# Substitutions in an antibody Fv against a YdaS/YdaT antitoxin

The target is the YdaS/YdaT antitoxin of a Stenotrophomonas toxin-antitoxin system.

Target sequence: MDLLTFISDPERKRRLAALTGSSEGYLWQCATGWRNKKPSHTLARKIHLASIEISRSLECEPLSLSAIRPDIWSAEIA

Starting Fv, numbered sequentially along each chain: VH: QVQLQQWGAGLLKPSETLSLTCGVYGESFSDYNWSWVRQPPGKRLEWIGEIDDSGDTDYHPSLKSRVTISLDMSKNQFSLNLTSVTAADTAVYFCARLIFTDNPYLDPWGQGTLVTVSS VL: DIQMTQSPSFVSASVGDRVTITCRASQGIRFILAWYQQKPGKAPKLVIYAASKLQSGVPSRFSGSGSGTEFTLTISSLQPEDFATYYCQHLIRRASFGQGTKLEIK

This is the structural model for those sequences.
């Protein structure tokens, strides 16, 4: 699951914006890399946590930190 | 329903400055980006640049040194200035709204303004 | 920069024909692709967004498909009002347009 796929669902997008305090348009710009936009370290953590809450409520896959900012967090498989 | 109308001088001499204005009717600037696109006669659409509702801009690298896009929030208008024009700048110029709130696309578009740079 | 290449550059077709136009991206753009119709002397009009979603008011004979690097626009039964130039556009990092496909009456 990545940010672009996650917000492609209108309800997940709406909830993610509300829970993180970010606009829907900004989330789309981050998801498409518009003007090289990336969520900040702080916003990436908010997105991650909000996606866990949304995943429980809507029964979907949450966003990992490595999916949001792969340049900051590497995916480690144990 | 949002409508875009555009105006400005359509005939320029080389080295003059192109200046176009786009008025936005039926909606505010909030939550949208505002773009300029041009189309030389018989050629493809070429994205010039955009301005967001906070006044931050981004321009196509090939035009960046000559282009300025500006907002006037009080008049609900945005503008394009392109300096030092040549015959290569002859095109139809369009304003358009860039939507990010659902999926990214340009809608609506202004009616277009033909700008001719004489020799 | 992500380059968009359309094929064919021209289509000559008759009313009632099925027409398919292809757009290819130089890098993956997922589904972040729009199709526009432009008639002479007019502004472009959005037909398809998100590669496959039909814009409100556009006839259902228009459809889009594809993801990643290859995309198609299909008109299932060509009507007289469909003769126009069609442009694809990606919106990854920056907006960029294909060179266009001109659809002419045979």
């Amino acid at each position: 699951m990545d940010l672009l796929t996650f917000i492609s669902d209108p309800e997940r997008k709406r909830r993610l914006a509300a829970l993180t305090g970010s606009s829907e348009g900004y989330l789309w710009q981050c998801a498409t890399g518009w003007r090289n936009k990336k969520p900040s370290h702080t916003l990436a953590r908010k997105i991650h946590l909000a996606s866990i809450e949304i995943s429980r409520s809507l029964e979907c896959e949450p966003l990992s930190l490595s999916a949001i900012r792969p340049d900051i967090w590497s995916a480690e498989i144990a | 329903q949002v409508q875009l109308q555009q105006w400005g001088a359509g005939l320029l001499k080389p080295s003059e400055t192109l200046s176009l204005t786009c008025g936005v009717y039926g909606e505010s600037f909030s939550d949208y980006n505002w773009s300029w696109v041009r189309q030389p006669p018989g050629k493809r659409l070429e994205w010039i640049g955009e301005i967001d509702d906070s006044g931050d801009t981004d321009y196509h690298p090939s035009l960046k040194s000559r282009v300025t896009i500006s907002l006037d929030m009080s008049k609900n208008q945005f503008s394009l200035n392109l300096t030092s024009v040549t015959a290569a700048d002859t095109a139809v110029y369009f304003c358009a709204r860039l939507i990010f709130t659902d999926n990214p696309y340009l809608d609506p578009w202004g009616q277009g303004t033909l700008v001719t740079v004489s020799s | 920069d992500i380059q968009m290449t359309q094929s064919p550059s021209f289509v000559s077709a008759s009313v009632g024909d099925r027409v398919t136009i292809t757009c290819r991206a130089s890098q993956g753009i997922r589904f972040i692709l729009a199709w526009y119709q432009q008639k002479p002397g007019k502004a472009p009009k959005l037909v398809i967004y998100a590669a496959s979603k039909l814009q409100s008011g556009v006839p259902s004979r228009f459809s889009g498909s594809g993801s990643g690097t290859e995309f198609t626009l299909t008109i299932s039964s060509l009507q007289p009002e469909d003769f126009a130039t069609y442009y694809c556009q990606h919106l990854i990092r920056r907006a960029s347009f294909g060179q266009g496909t001109k659809l002419e009456i045979k």

All structures and effects described here are computational predictions for the binding interface, not measurements.

Step 1. With VL I32N + VL I92L in place, the Fv is predicted to bind much worse than the starting design. VL I32 normally rests against target L4, W28 and T32, and VL I92 against target T32. The variant cannot be placed reliably on the target. A polar amide on this largely nonpolar patch is a plausible cause, although the paired substitutions cannot be separated.

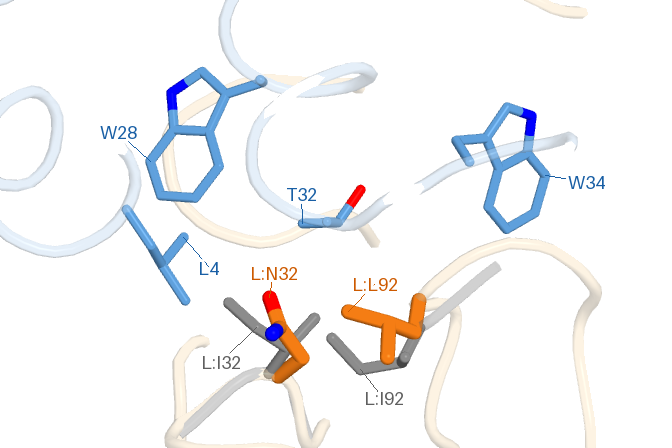
VL I32N + VL I92L are laid onto the earlier pose near target L4, W28, T32 and W34, with old side chains gray, new ones orange and target residues blue. These views use one predicted model apiece and draw its polar contacts as dashes; only those that persist from model to model count as bonds in the text.

Step 2. For VH T57Q + VL I32V, predicted binding remains about the same, and the starting design is retained. Either residue at VH 57 only grazes target R35. Valine at VL 32 loses target W28 but still meets L4 and T32, suggesting that a smaller branched hydrocarbon can serve here.

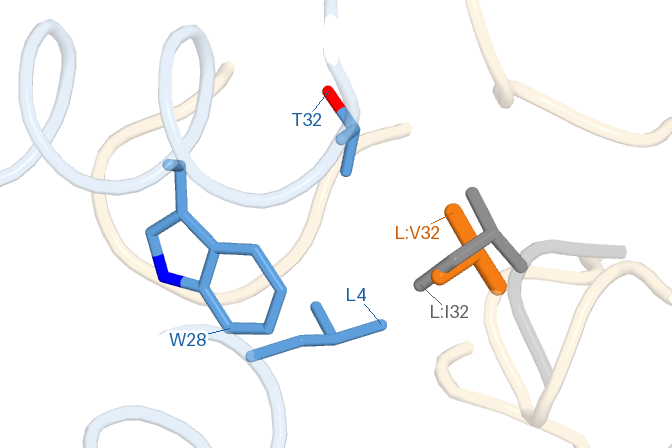
VL I32V is shown with target L4, W28 and T32.

Step 3. Against the starting design, the VH D58G + VH T101S variant is expected to be the stronger binder, and it becomes the best design so far. Glycine gives up most of the contact that VH D58 made with target R35, while VH D56 exchanges its backbone hydrogen bond to that arginine for a salt bridge. Serine at VH 101 keeps the backbone hydrogen bond to target K13. The new charge pairing may help, but neither substitution can claim the gain alone.

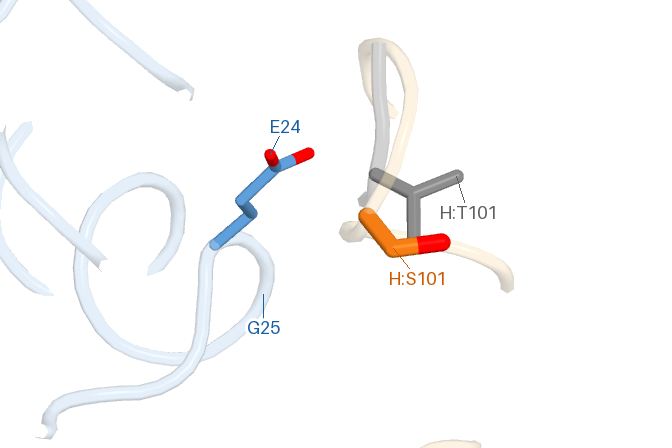
VH T101S is shown with target E24 and G25.

Step 4. When VH G58V + VH N103Q are introduced, predicted affinity falls sharply, and both are discarded. VH G58 lies at the fringe of target R35, and VH N103 lies against target W28. Both replacements add bulk and might crowd these sites, but the variant yields no dependable binding arrangement in which to check.

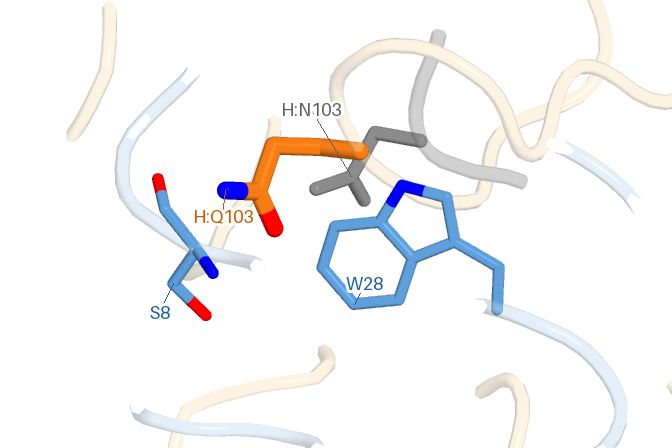
VH N103Q is shown with target S8 and W28.

Step 5. With VH G58A + VL F31L, the Fv is expected to bind far less well than the best design so far, which stands. VL F31 sets its aromatic ring against target L4, S8 and W28, a surface that leucine may cover poorly. The position of the variant on the target is uncertain, however, and the methyl group added at VH 58 could also contribute.

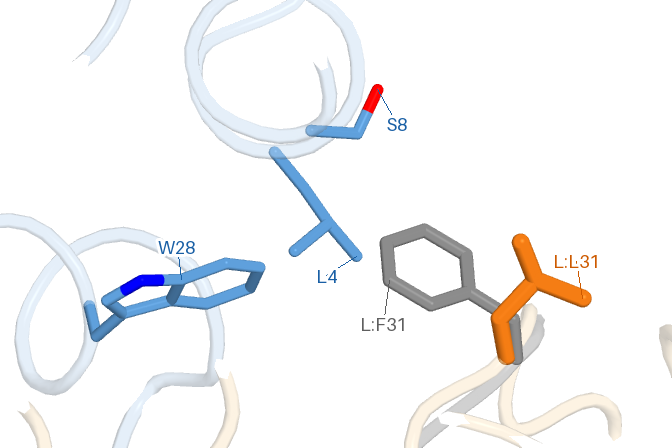
VL F31L is laid onto the earlier pose beside target L4, S8 and W28.

Step 6. For VH F100T + VL F31I, computed binding deteriorates greatly, and the pair is dropped. VH F100 spans target G25, W28, Q29 and W34, so this variant removes rings from both chains that meet target W28. No trustworthy model of the complex emerges, consistent with smaller side chains failing to replace those broad surfaces.

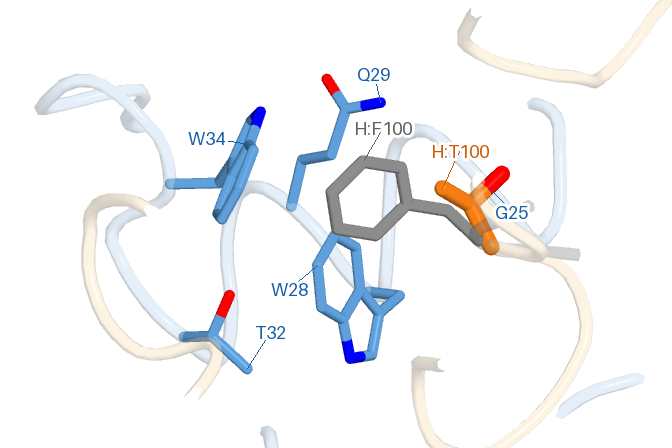
VH F100T is shown with target G25, W28, Q29, T32 and W34.

Step 7. Compared with the best design so far, VH T57P + VL R94N is predicted to be the stronger binder, and both substitutions are carried forward. Proline preserves the backbone hydrogen bond that VH 57 makes to target R35 at this stage, and VL 94 still only brushes target W34. The gains are next door: VH D56 recovers its backbone hydrogen bond to target R35, and VL A95 settles against target W34. Proline may steady CDR-H2, or removing a positive charge may suit this basic target loop.

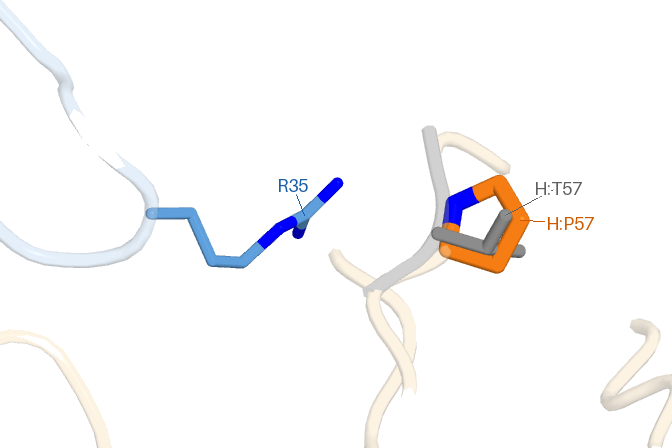
VH T57P is shown with target R35.

Step 8. With VH D56G + VL F31M, modelled affinity drops steeply, so the step 7 design stays. VH 56 loses both its salt bridge and its backbone hydrogen bond to target R35. Methionine at VL 31 holds no lasting contact where phenylalanine met target L4 and W28, and VL I32 leaves target T32. Both new residues are more flexible than the old, and either could loosen the interface.

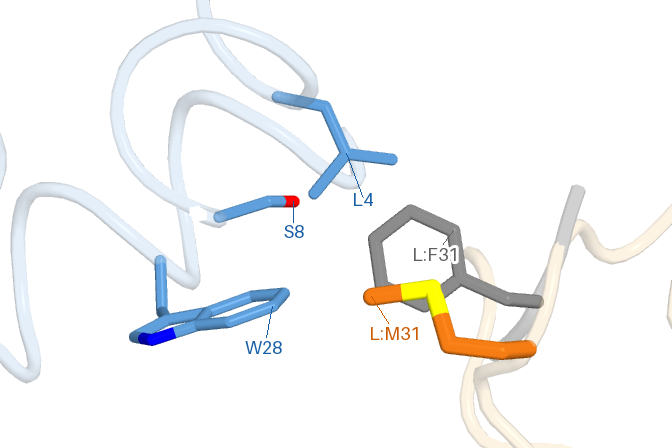
VL F31M is shown with target L4, S8 and W28.

Step 9. Carrying VH D56A + VH S101A, the Fv is expected to bind about as well as the best design so far, which is kept. VH A56 loses the salt bridge to target R35 but retains the backbone hydrogen bond. VH A101 hydrogen-bonds through the backbone to target K13 and now also W28, while VH P104 loses its contact with W28. Backbone interactions seem to matter more than these side chains, though a gain could be masking a loss.

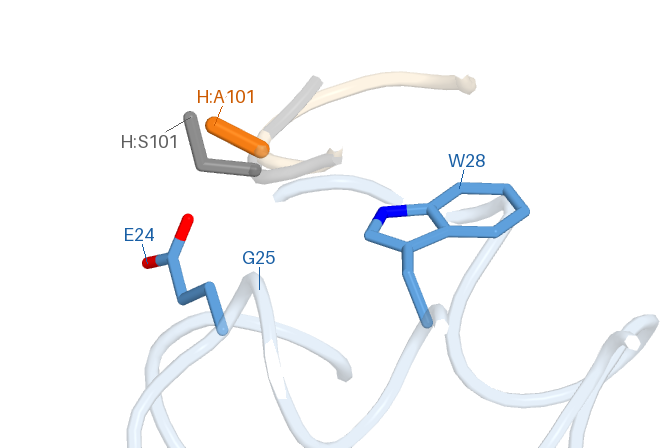
VH S101A is shown with target E24, G25 and W28.

Step 10. For VH N33V + VL R30Y, predicted binding worsens markedly, and neither is adopted. VL R30 forms a salt bridge with target D2, hydrogen-bonds to T5 and lies against L4. Tyrosine keeps L4 and hydrogen-bonds to D2, but loses the charge pairing and the T5 bond. VH 33 gives up a glancing contact with target W34, VH W47 also loses W34, and VL I32 loses target T32. The missing arginine is a likely, though unisolated, cause.

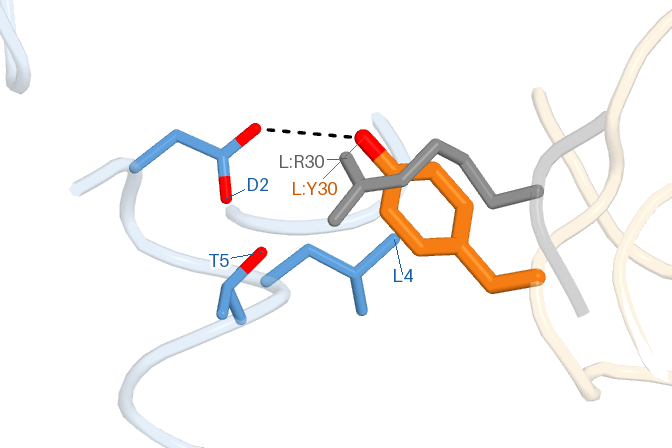
VL R30Y is shown with target D2, L4 and T5.

Step 11. Against the best design so far, VH F100T alone is predicted to be the weaker binder and is set aside. Threonine retains only target Q29, abandoning G25, W28 and W34, and a salt bridge between VH D52 and target K37 disappears. This single substitution shows the value of the phenylalanine, whose ring is probably needed to reach both tryptophans.

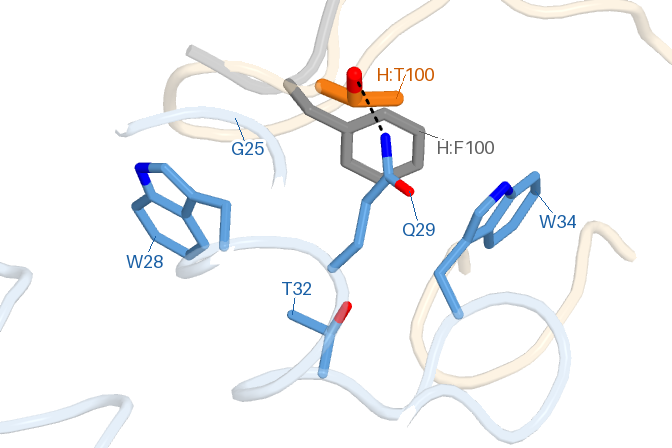
VH F100T is shown with target G25, W28, Q29, T32 and W34.

Step 12. When VH L98F + VH S101T are made, computed affinity declines, and the pair is not kept. VH 98 still rests against target W34, VH 101 keeps its backbone hydrogen bond to target K13, and VH D102 gains one to target W28. These contacts do not explain the decline. The threonine does reverse part of step 3, but the larger residue at VH 98 could equally be responsible.

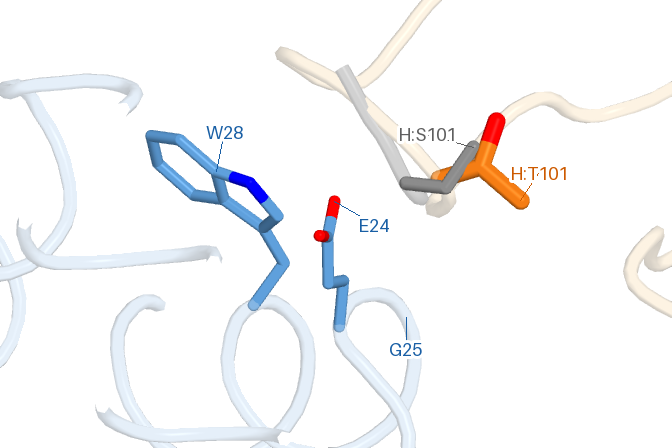
VH S101T is shown with target E24, G25 and W28.

Step 13. With VH G58E + VH F100W, the Fv is expected to bind less well, leaving the best design so far unchanged. Glutamate adds a salt bridge to target R35, tryptophan keeps the partners of VH F100 and adds target T32, and VL L91 meets target W34. Yet VH D52 loses its salt bridge to target K37, as it does in step 11. Additional contacts need not mean a better fit, and the larger side chains may displace their neighbors.

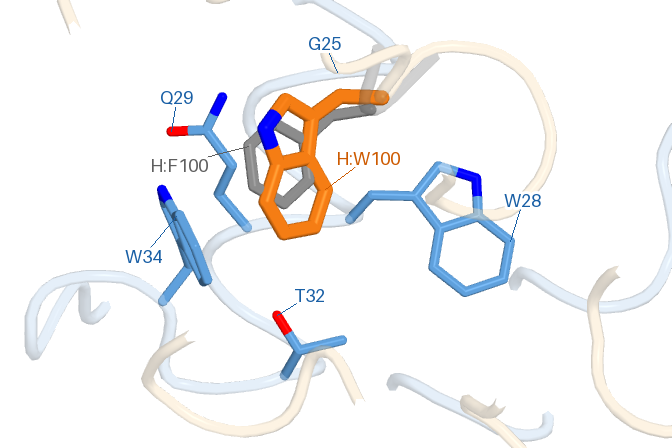
VH F100W is shown with target G25, W28, Q29, T32 and W34.

Step 14. For VH N103Q + VL F31L, modelled binding suffers a large loss, and both are rejected. Glutamine still lies against target W28, but leucine fails to keep hold of target L4 and W28. Target T32 also loses its contact with VL I32 and its main-chain hydrogen bond with VL R93. The damage centers on VL, pointing to the missing ring, although VL F31 is never replaced on its own.

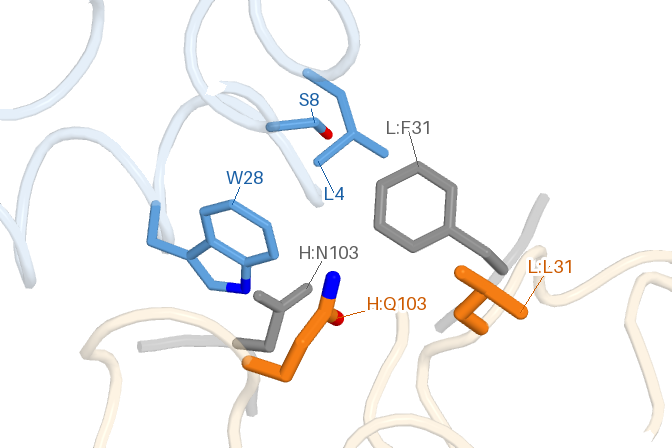
VL F31L + VH N103Q are shown with target L4, S8 and W28.

Step 15. Compared with the best design so far, VH N103P is predicted to be a much stronger binder and takes its place. Proline lies against target W28, as asparagine did, while the adjacent VH P104 shifts from target W28 to T32. The gain belongs to this one substitution. Proline's nonpolar ring probably suits the indole better than an amide does, and consecutive prolines may hold CDR-H3 in a favorable shape.

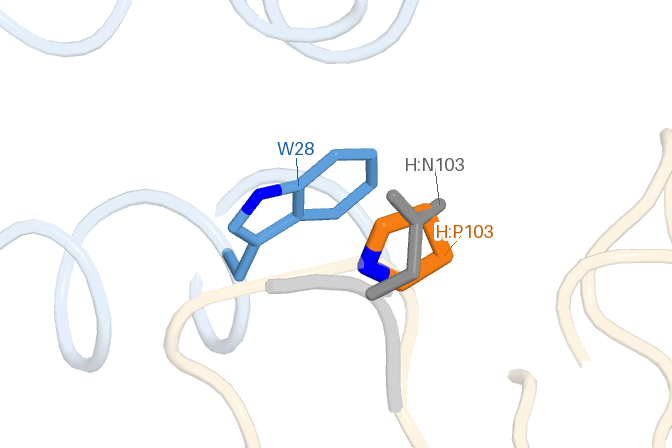
VH N103P is shown with target W28.

Step 16. With VH D102E + VL I92N, predicted affinity slips, so the step 15 design stands. Glutamate has the same charge as aspartate, yet loses the salt bridge to target K13 and only skims K13 and W28. Asparagine at VL 92 likewise gives up close contact with target T32. Side-chain length may matter at the first site and nonpolar character at the second.

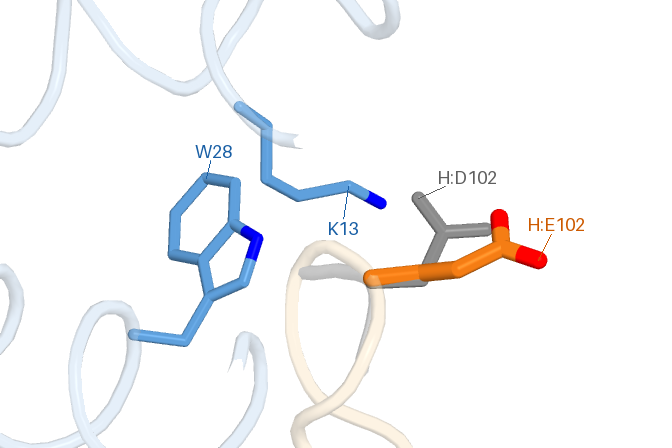
VH D102E is shown with target K13 and W28.

Step 17. Carrying VH S101N + VL I32L, the Fv is expected to bind worse, and neither substitution is retained. VH 101 keeps its backbone hydrogen bond to target K13, and VL 32 still meets target L4 and T32. However, VH P104 and VL I92 both lose target T32. Leucine branches farther from the backbone than isoleucine or valine and may disturb this cluster, though the bulkier asparagine could also shift CDR-H3.

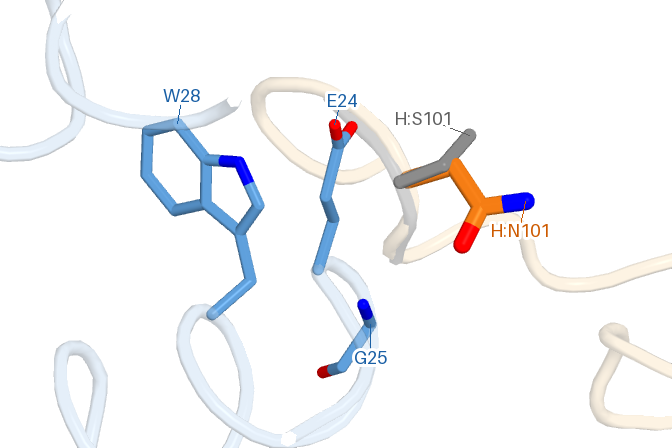
VH S101N is shown with target E24, G25 and W28.

Step 18. For VH L98D + VH D102N, computed binding deteriorates severely, and the pair is discarded. Aspartate at VH 98 scarcely reaches target W34, and neutral VH N102 cannot form the salt bridge to target K13. VH F100 loses target W28, VH D52 loses target K37, and VH P104 moves from target T32 back to W28. Added contact between VH E50 and target R35 does not compensate. Placing a charge beside a tryptophan and removing one beside a lysine are both plausibly costly.

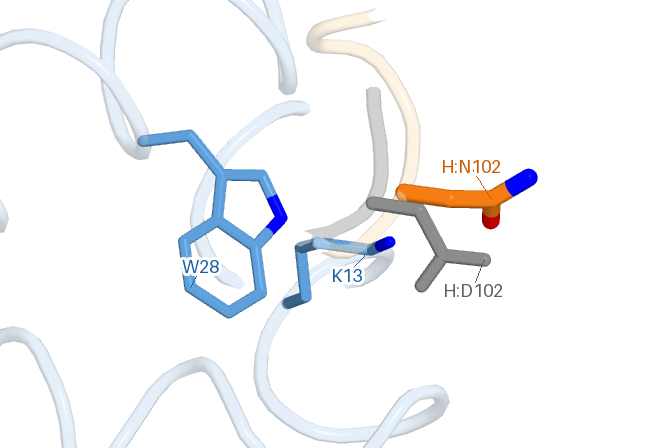
VH D102N is shown with target K13 and W28.

The best design overall is that of step 15, carrying VH T57P + VH D58G + VH T101S + VH N103P + VL R94N. Its interface is modelled with confidence, and it is predicted to bind far better than the starting Fv.

Final sequence: VH: QVQLQQWGAGLLKPSETLSLTCGVYGESFSDYNWSWVRQPPGKRLEWIGEIDDSGDPGYHPSLKSRVTISLDMSKNQFSLNLTSVTAADTAVYFCARLIFSDPPYLDPWGQGTLVTVSS VL: DIQMTQSPSFVSASVGDRVTITCRASQGIRFILAWYQQKPGKAPKLVIYAASKLQSGVPSRFSGSGSGTEFTLTISSLQPEDFATYYCQHLIRNASFGQGTKLEIK

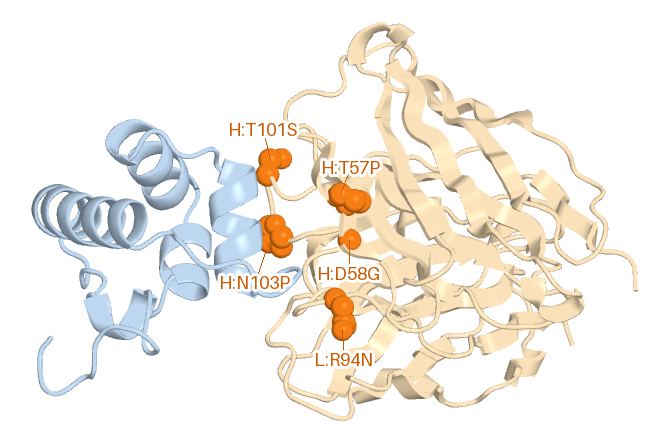
The whole final complex is shown with the target pale blue, the Fv pale orange and side chains that differ from the start as orange spheres.

The predictions favor closely fitted nonpolar side chains around target W28 and W34. Phenylalanine at VH 100 reaches both, proline at VH 103 meets W28, and VH W47, VH L98 and VL A95 surround W34. On the VL side, the favored designs keep phenylalanine at 31 against target L4 and W28, isoleucine or valine at 32 against L4 and T32, and isoleucine at 92 against T32.

Around this core, the predictions favor complementary charges: VH E50 and D52 for target R35, VH D52 also for K37, VH D102 for K13, and VL R30 for D2. The salt bridge from VH D56 appears more dispensable. Backbone hydrogen bonds from VH 56, 57 and 101 and VL 93 complete the interface, with proline at VH 57, glycine at VH 58 and a small residue at VH 101.

The models argue against replacing either phenylalanine, putting polar groups at VL 32, VL 92 or VH 98, changing VH D102 or VL R30, and adding bulk merely to gain contacts. Most of these cautions rest on paired substitutions, so the firmest guidance from the predictions is to keep VH F100 and to place proline at VH 103.